# Mutating a nanobody against a group 1 truncated hemoglobin

Target, a group 1 truncated hemoglobin from Pseudomonadota: MSESLFARLGGQNAINTAVDIFYRKMLTDDRVSHFFADVDMEQQILKQKGFLTMVFGGPNHYSGKDMREGHRHLIKRGLNDTHVDMVIEHLGATLQELGANEKDIQEVAAIANSVRDDVLDR

Starting nanobody, numbered sequentially along the chain: QVQLVQSGGGLVQAGGSLRLSCAASVRGFKILAMGWYRQAPGKQRELVADILLNGYKYYADSGKGRFTISRDNAKNTVYLQMNRLKPEDTAVYYCHALDPPRGGRRAWGQGTQVTVSS

Predicted complex (target, then binder):
Amino acid sequence: MSESLFARLGGQNAINTAVDIFYRKMLTDDRVSHFFADVDMEQQILKQKGFLTMVFGGPNHYSGKDMREGHRHLIKRGLNDTHVDMVIEHLGATLQELGANEKDIQEVAAIANSVRDDVLDR
Amino acid sequence: QVQLVQSGGGLVQAGGSLRLSCAASVRGFKILAMGWYRQAPGKQRELVADILLNGYKYYADSGKGRFTISRDNAKNTVYLQMNRLKPEDTAVYYCHALDPPRGGRRAWGQGTQVTVSS
């Protein structure tokens, strides 16, 4: 009866667009953009497509180990809870721009928050 | 590194139209987003519209319904058609590009004045 958020937003094409919108927001926010200074953005975008597909309930899986390993180097650069909050806010704003309702945005935020400790290597 | 060359702009009566153009000087380069910001005297620079490489378009509320953005990826050129212009649209308009290969570097055009007389 109910569709996943993945299906409601248009499947993989919606994920691809969401990732690009998300990185536009992140890369134009000076509070967090410096974390991407040495990042190969093509590879980062691919990883984020996998993560958002999982979060949207689509056909994929992604692990906390991948989250921890992918972010470990940022802990040395000062990545902390405040930055994770900013990321979650930008993810929510991305979904809002795409027309997701508040309930779905809160669900995605909760899923993104569930990997916080893995991202922060704690 | 990426250089943005703007054209268009100028003086127009309220209700009129202008078309802005911005070409990026790139070679073998994918630009994630191109678009325009504007800055009126005494105000902060604000996003007006942008367009992603895949064609997704965003419009700020101030121009929604009146402005149309388009992109020619072969020429790395973006266009902003501004219709039904109002005195409140008077500002310097800056082309903006977000270049993702090395950390999402931002590039700005030189700016062009748009003046809408009542």

Every structure here, and every gain, loss or tie in binding, is computed rather than measured.

## 1. What do Tyr58→Ala and Arg106→Leu do?

In the starting nanobody, Tyr58 in CDR2 lies against target Glu97, and Arg106 in CDR3 against target Thr28.

Result: The mutant is a poorer predicted binder, so the starting design remains the current lead. No reliable pose emerges. Removing the ring may cost packing, but the mutations cannot be judged separately.

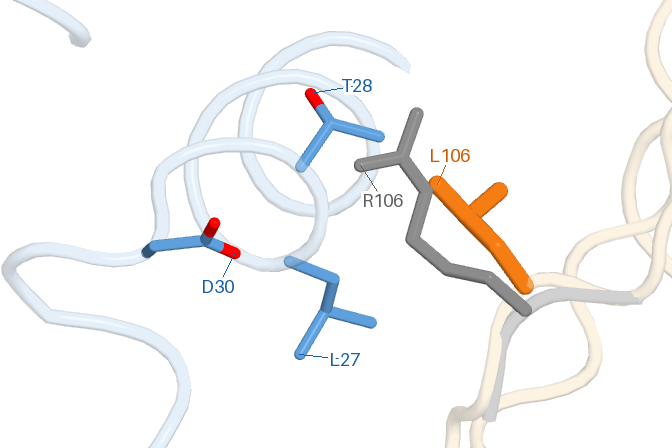
Arg106→Leu on the earlier pose near target Leu27, Thr28 and Asp30, with the old side chain gray, the new one orange and target residues blue. The close-ups each come from a single predicted structure, whose polar contacts are dashed; the discussion ignores those that don't recur across predictions.

## 2. How do Gly28→Ile and Arg106→Gln fare?

Gly28 in CDR1 has no lasting target contact, while Arg106 rests on target Thr28.

Result: Computed binding goes up, and both mutations enter the current lead. Ile28 stays off the target, and Gln106 only grazes target Leu27 and Thr28. Nanobody Leu32 gains packing with target Tyr23, while Tyr56 loses packing with target Glu97 but keeps its hydrogen bond. These shifts do not clearly explain the gain.

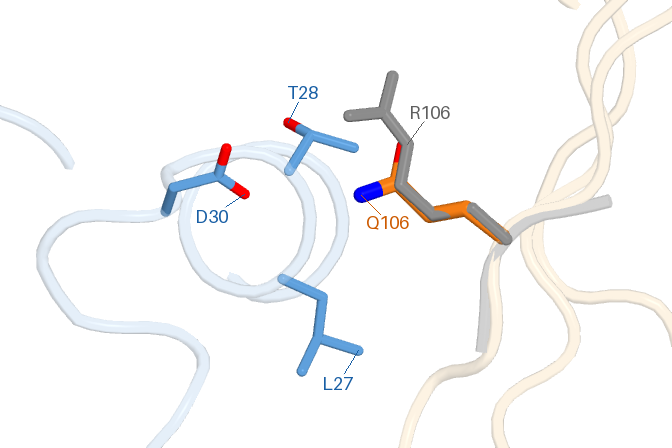
Arg106→Gln beside target Leu27, Thr28 and Asp30.

## 3. What follows from Leu98→Met and Arg105→Asn?

Both sit in CDR3. Leu98 nestles against target Arg24, Leu27 and Thr28, whereas Arg105 has no regular partner.

Result: The pair is predicted to be deleterious and is dropped. The model gives no trustworthy pose. Flexible methionine may fit this helical surface less well than branched leucine, though Asn105 could also be responsible.

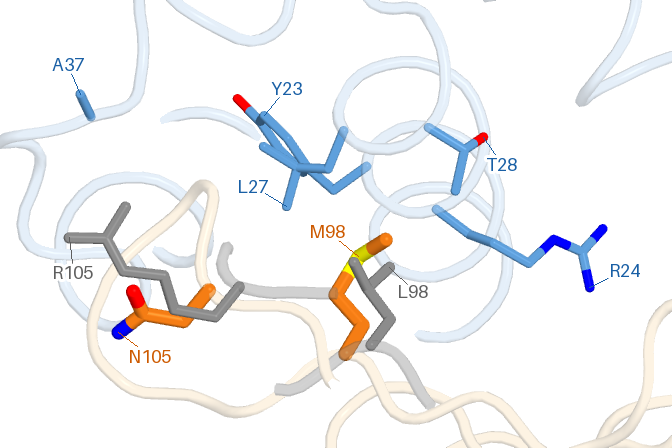
Leu98→Met and Arg105→Asn with target Tyr23, Arg24, Leu27, Thr28 and Ala37.

## 4. What happens with Asp50→Lys and Gly103→Ser?

Asp50 in CDR2 forms a salt bridge with target Arg24. Gly103 in CDR3 skims target Phe36, Ala37, Val39 and Met41.

Result: Computed binding goes down sharply, and the current lead stands. The mutant cannot be placed with confidence. Charge reversal is the likeliest cause, since lysine would repel the arginine that aspartate attracts, but Ser103 may contribute.

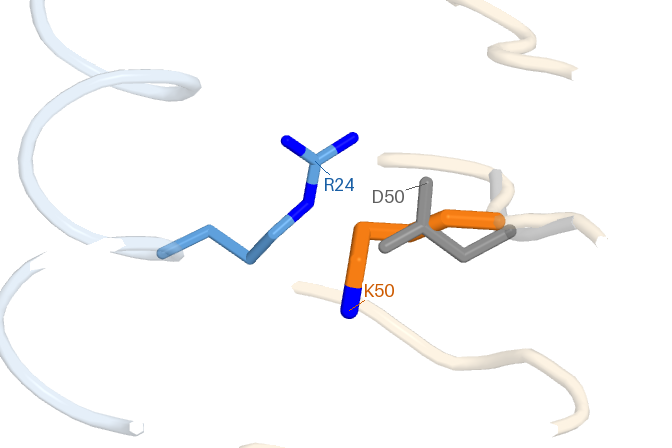
Asp50→Lys on the earlier pose, facing target Arg24.

## 5. What is the effect of Tyr56→Phe and Tyr58→Gly?

In CDR2, Tyr56 covers target Thr17 and Ile21 and hydrogen-bonds to target Glu97, which Tyr58 also leans on.

Result: This is a poorer predicted binder, and neither mutation is kept. Phe56 contacts target Thr17, Ile21 and Leu98 but has no hydroxyl for the hydrogen bond. Gly58 hardly reaches target Glu97, and framework Leu47 leaves target Arg24. Loosening both holds on the glutamate probably matters.

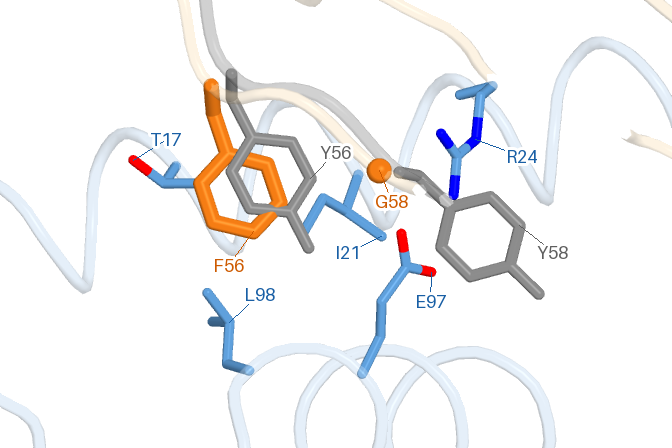
Tyr56→Phe and Tyr58→Gly with target Thr17, Ile21, Arg24, Glu97 and Leu98.

## 6. How about Lys30→Arg and Tyr56→His?

Lys30 in CDR1 brushes target Glu42. Tyr56 lies on target Thr17 and Ile21 and hydrogen-bonds to target Glu97.

Result: The mutations are predicted to be neutral, so the current lead is unchanged. Arg30 has no consistent contact, while His56 preserves both the packing and the hydrogen bond. Another ring with a hydrogen-bond donor apparently can do tyrosine's job.

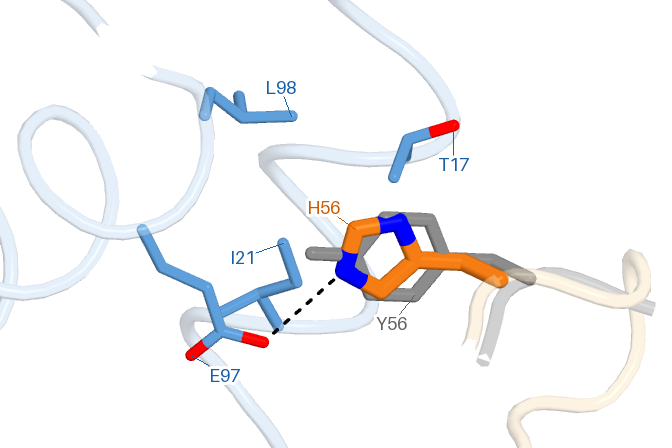
Tyr56→His among target Thr17, Ile21, Glu97 and Leu98.

## 7. What do Tyr58→Arg and Gly103→Met bring?

Tyr58 rests on target Glu97, and Gly103 lightly touches target Phe36, Ala37, Val39 and Met41.

Result: Computed binding stays about level, and the mutant is set aside. Arg58 lies against target Arg24, close to that residue's positive charge and to target Lys25. Met103 only grazes target Phe36 and Ala37. Nanobody Leu32 gains contact with target Arg24 as Leu47 loses it. New packing may offset the repulsion, and position 58 seems not to need a ring.

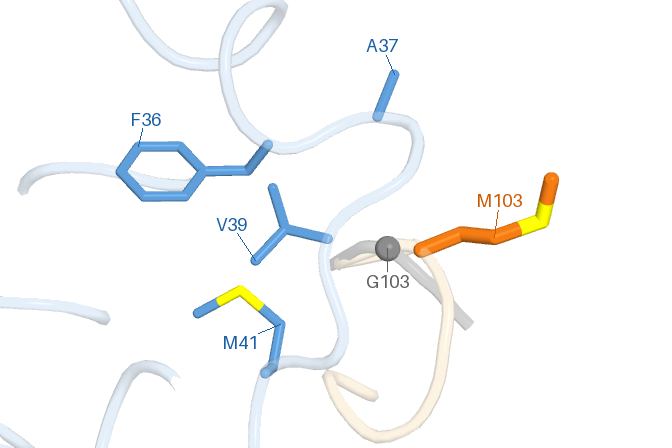
Gly103→Met near target Phe36, Ala37, Val39 and Met41.

## 8. Where do Leu53→Arg and Lys57→Ile lead?

Neither of these CDR2 residues has a persistent contact with the target.

Result: The mutant is a better predicted binder and becomes the current lead. Arg53 forms a salt bridge with target Asp20, while Ile57 makes no stable contact. In CDR3, Asp99 replaces Pro100 against target Met41, and Arg105 gains packing with target Leu27 and a hydrogen bond to the backbone of target Phe36. The new charge pair is a plausible reason, though it is not tested alone.

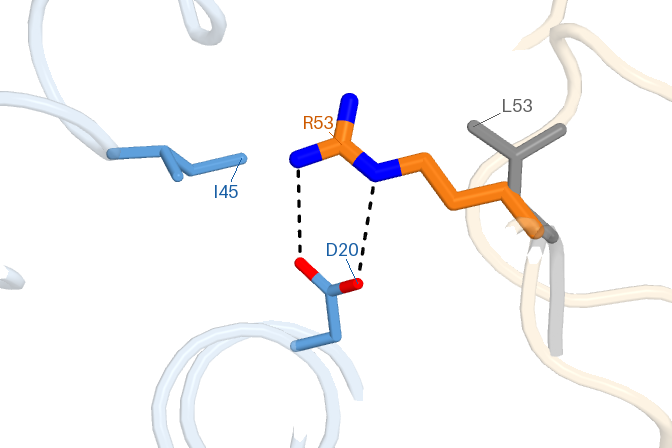
Leu53→Arg with target Asp20 and Ile45.

## 9. What comes of Leu32→Phe and Ala33→Ile?

In CDR1, Leu32 sits against target Asp20, and Ala33 just reaches target Arg24.

Result: The pair is predicted to be strongly deleterious and is discarded. Phe32 loses steady contact, and Ile33 now meets target Asp20. The CDR3 contacts that Asp99 and Arg105 gained in mutant 8 disappear. Two larger side chains may crowd the target helix and shift the nanobody.

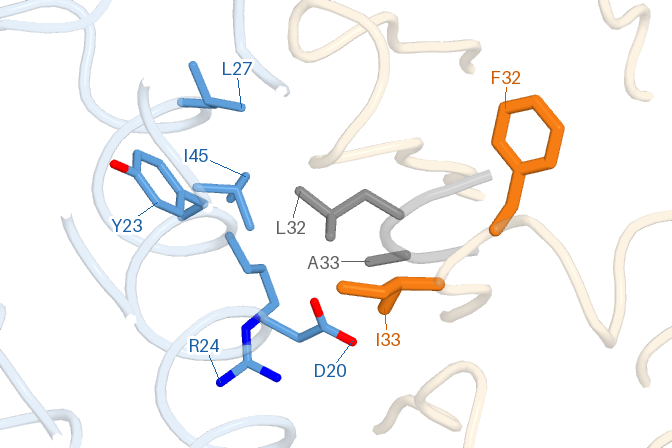
Leu32→Phe and Ala33→Ile with target Asp20, Tyr23, Arg24, Leu27 and Ile45.

## 10. How do Leu52→Met and Leu98→Tyr perform?

Leu52 in CDR2 contacts target Asp20 and Ile21. Leu98 in CDR3 contacts target Arg24 and Leu27.

Result: A far poorer predicted binder emerges, leaving the current lead in place. There is no dependable pose to inspect. Both leucines lie along the same target helix, and changing their shapes together may spoil the fit.

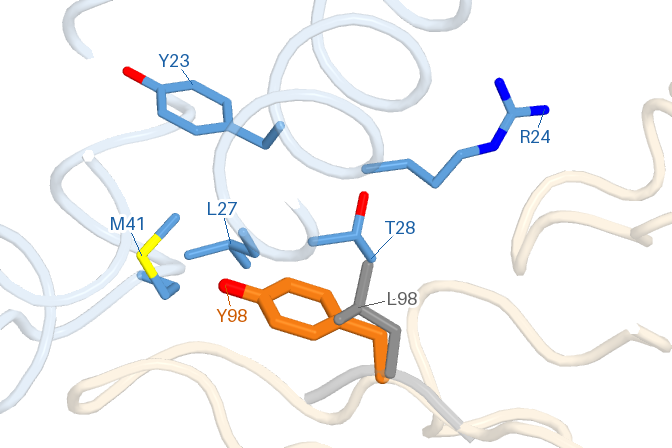
Leu98→Tyr on the earlier pose, with target Tyr23, Arg24, Leu27, Thr28 and Met41.

## 11. What about Leu98→Asp and Arg105→Thr?

Leu98 lies against target Arg24 and Leu27. Arg105 by now contacts target Leu27 and Met41 and hydrogen-bonds to the backbone of target Phe36 and Val39.

Result: Computed binding goes down steeply, and both mutations are rejected. The pose is uncertain. Aspartate would put a charge beside the target's nonpolar Leu27, and threonine is probably too short for arginine's backbone bonds. Either could account for the loss.

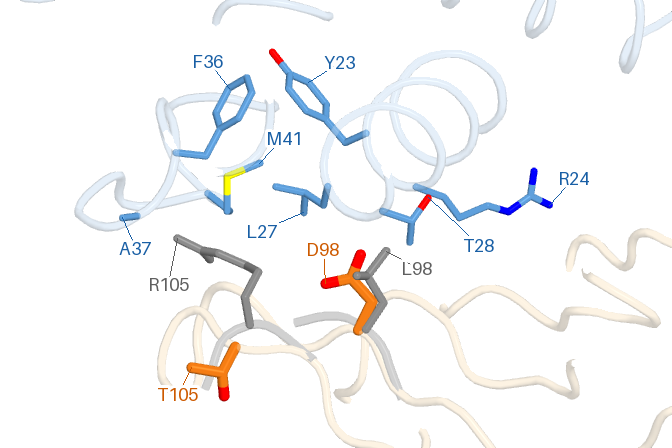
Leu98→Asp and Arg105→Thr on the earlier pose, with target Tyr23, Arg24, Leu27, Thr28, Phe36, Ala37 and Met41.

## 12. What changes with Tyr56→Leu and Asp99→Glu?

Tyr56 spans target Thr17 and Ile21 and hydrogen-bonds to target Glu97. Asp99 in CDR3 touches target Met41.

Result: The combination is predicted to be deleterious and is not adopted. Leu56 keeps only target Ile21, while Glu99 reaches target Leu27 and Met41. The nanobody gains some packing around target Asp20 and Arg24, but Asn54 and Arg105 lose their hydrogen bonds to target Thr17 and Val39, respectively. As with phenylalanine, the missing donor at position 56 may be costly.

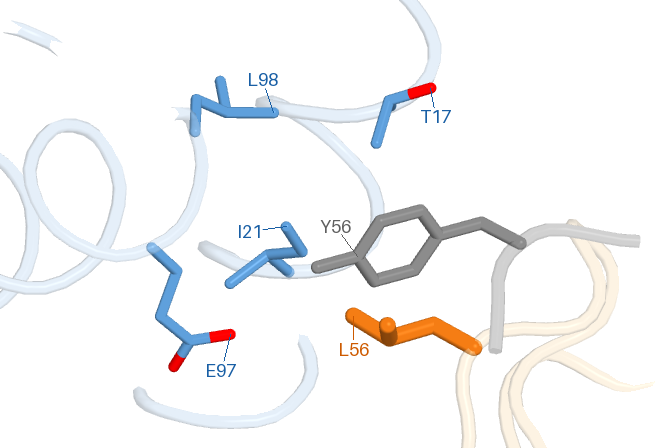
Tyr56→Leu with target Thr17, Ile21, Glu97 and Leu98.

## 13. What do Tyr56→Glu and Tyr58→Phe do?

Both tyrosines engage target Glu97, Tyr56 by a hydrogen bond and Tyr58 by packing. Tyr56 also covers target Thr17 and Ile21.

Result: The mutant is a much poorer predicted binder, and the current lead holds. No convincing pose is found. Glu56 is the stronger suspect, because it would face another glutamate, whereas Phe58 removes only a hydroxyl.

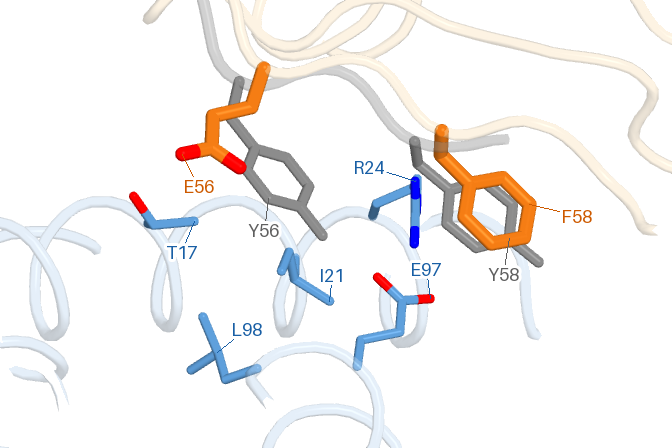
Tyr56→Glu and Tyr58→Phe with target Thr17, Ile21, Arg24, Glu97 and Leu98.

## 14. How do Asn54→Asp and Pro100→Leu fare?

Asn54 in CDR2 hydrogen-bonds to target Thr17. Pro100 in CDR3 has no steady partner.

Result: The pair is predicted to be beneficial, and both mutations join the current lead. Asp54 keeps the hydrogen bond, though near the like charge of target Asp20. Leu100 settles against target Met41 and Ile45. Gly103 gains backbone-to-backbone hydrogen bonds with target Phe36 and Val39, while Asp99 and Arg105 lose the contacts gained in mutant 8. The new hydrophobic packing and rearranged CDR3 contacts plausibly explain the improvement.

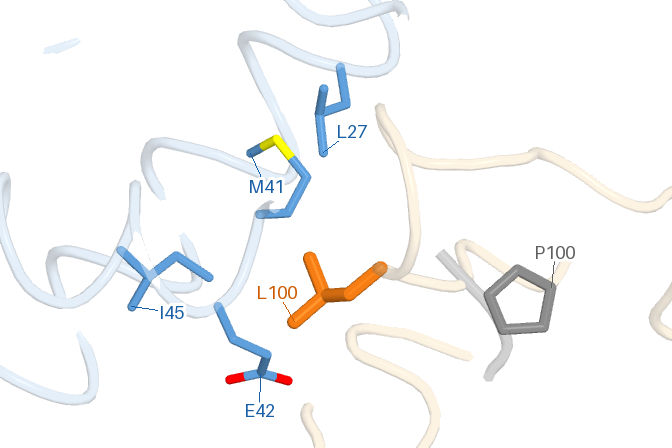
Pro100→Leu with target Leu27, Met41, Glu42 and Ile45, the old nanobody overlaid on the new pose.

## 15. What follows from Pro101→Arg and Arg102→Gly?

In CDR3, Pro101 makes no lasting contact, and Arg102 skims target Phe36 through Val39.

Result: Computed binding is essentially unchanged, so neither mutation is carried forward. Arg101 finds no partner, and Gly102 just brushes target Ala37. Gly103 loses its backbone bonds, but nanobody Lys30 gains a salt bridge with target Glu42, which may compensate.

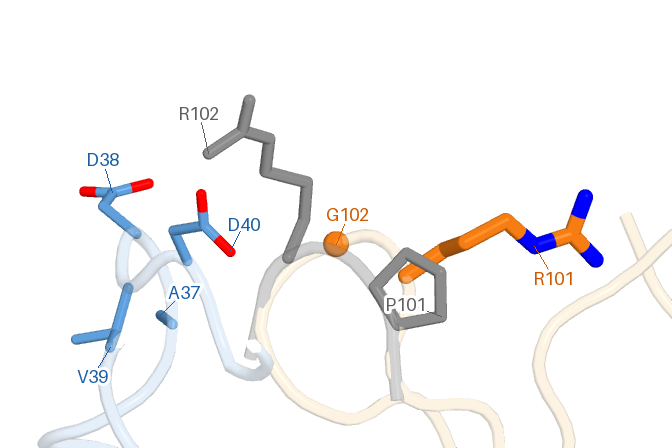
Pro101→Arg and Arg102→Gly beside target Ala37, Asp38, Val39 and Asp40.

## 16. What happens with Ile31→Leu and Ala33→Ser?

In CDR1, Ile31 has no regular target contact, and Ala33 grazes target Arg24.

Result: Computed binding goes down, and the current lead is retained. Neither new residue holds the target. Nanobody Leu32 and Leu52 both leave target Asp20, and Leu52 also leaves target Ile21. Leu100 gains target Asp20 and Tyr23, and Tyr56 bonds to the backbone of target Glu97. The effect looks indirect, perhaps through a change in CDR1's shape.

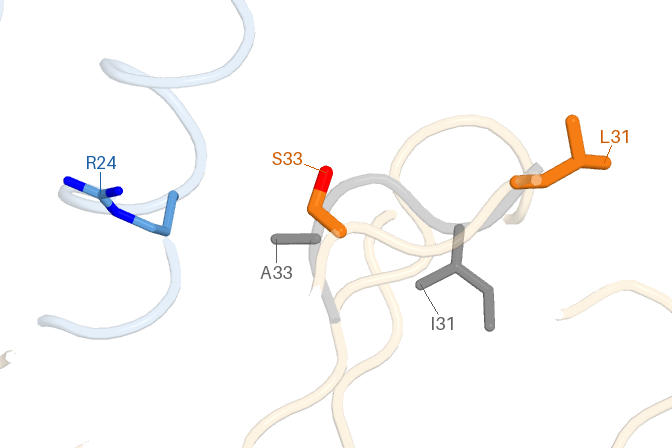
Ile31→Leu and Ala33→Ser near target Arg24.

## 17. What is the effect of Leu100→Ser and Gly103→Asp?

Leu100 lies against target Met41 and Ile45, and Gly103 makes backbone hydrogen bonds with target Phe36 and Val39.

Result: These mutations are predicted to be highly deleterious and are left behind. Both positions lose steady contact, although nanobody Leu98 picks up target Thr28 and Pro101 picks up target Met41. Small, polar serine probably cannot cover the hydrophobic patch, and aspartate may disturb the loop's backbone pairing.

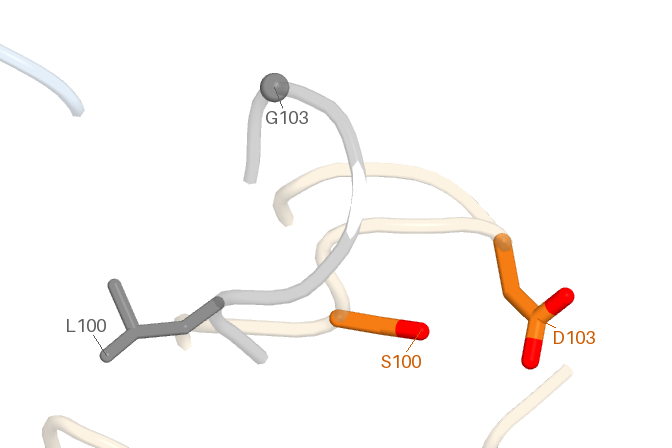
Leu100→Ser and Gly103→Asp, with the old nanobody overlaid on the new pose and no target residue near enough to draw.

## 18. How do Asp54→Gly and Leu98→Trp perform?

Asp54 hydrogen-bonds to target Thr17 and sits near target Asp20. Leu98 contacts target Arg24 and Leu27.

Result: The mutant is a poorer predicted binder and does not replace the current lead. Gly54 loses the hydrogen bond. Trp98 contacts target Leu27 and Thr28 and hydrogen-bonds to the latter, but leaves target Arg24, which nanobody Leu52 picks up. Tyr58 loses target Glu97, and Arg53 nears the like charge of target Lys49. A large ring can evidently be accommodated, but its new bond seems not to offset these costs.

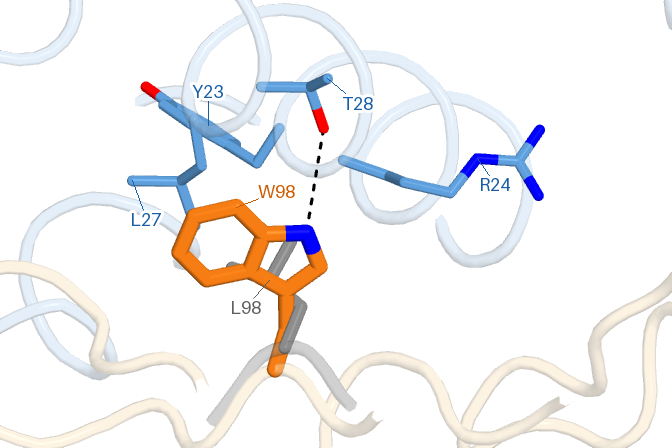
Leu98→Trp with target Tyr23, Arg24, Leu27 and Thr28.

## 19. What comes of Arg53→Asn and Arg102→Tyr?

Arg53 forms salt bridges with target Asp20 and Glu42. Arg102 lightly touches target Phe36 through Val39.

Result: Computed binding goes down, and the mutant is dropped. Asn53 has no stable contact, while Tyr102 rests on target Val39 and Asp40. The lost salt bridges probably outweigh that packing, in keeping with the predicted gain when Arg53 arrived.

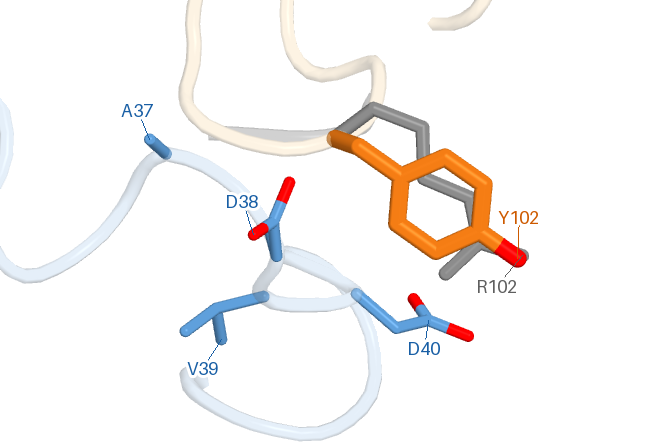
Arg102→Tyr beside target Ala37, Asp38, Val39 and Asp40.

## What does this target want from a binder?

The best design overall is mutant 14: QVQLVQSGGGLVQAGGSLRLSCAASVRIFKILAMGWYRQAPGKQRELVADILRDGYIYYADSGKGRFTISRDNAKNTVYLQMNRLKPEDTAVYYCHALDLPRGGRQAWGQGTQVTVSS

It carries Gly28→Ile, Leu53→Arg, Asn54→Asp, Lys57→Ile, Pro100→Leu and Arg106→Gln. It is a far better predicted binder than the start, with moderate confidence in the modelled interface.

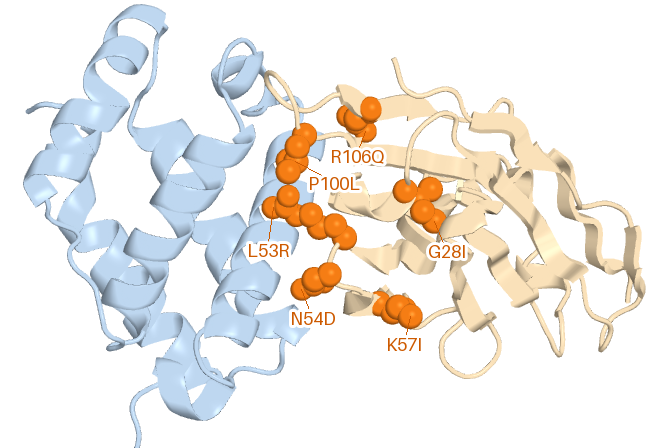
The final complex, with the target pale blue, the nanobody pale orange and side chains that differ from the start as orange spheres.

Because every mutation came paired with another, single-position preferences are inferences. The predictions favor complementary charges: nanobody Asp50 opposite target Arg24, and Arg53 reaching target Asp20 and Glu42. They favor leucines at nanobody positions 32, 52 and 98 along the target helix from Asp20 to Leu27, and another at 100 against target Met41 and Ile45.

At nanobody position 56, they favor a ring that can donate a hydrogen bond to target Glu97, either tyrosine or histidine. Position 54 suits a hydrogen-bond partner for target Thr17, and 58 a sizeable side chain. Gly103 pairs with the target backbone at Phe36 and Val39, though those bonds appear replaceable, and positions 101 and 102 look tolerant.

The predictions disfavor a positive charge at nanobody position 50, a negative one at 56 or 98, added bulk at 32 and 33 together, and small polar replacements for Arg53 or Leu100.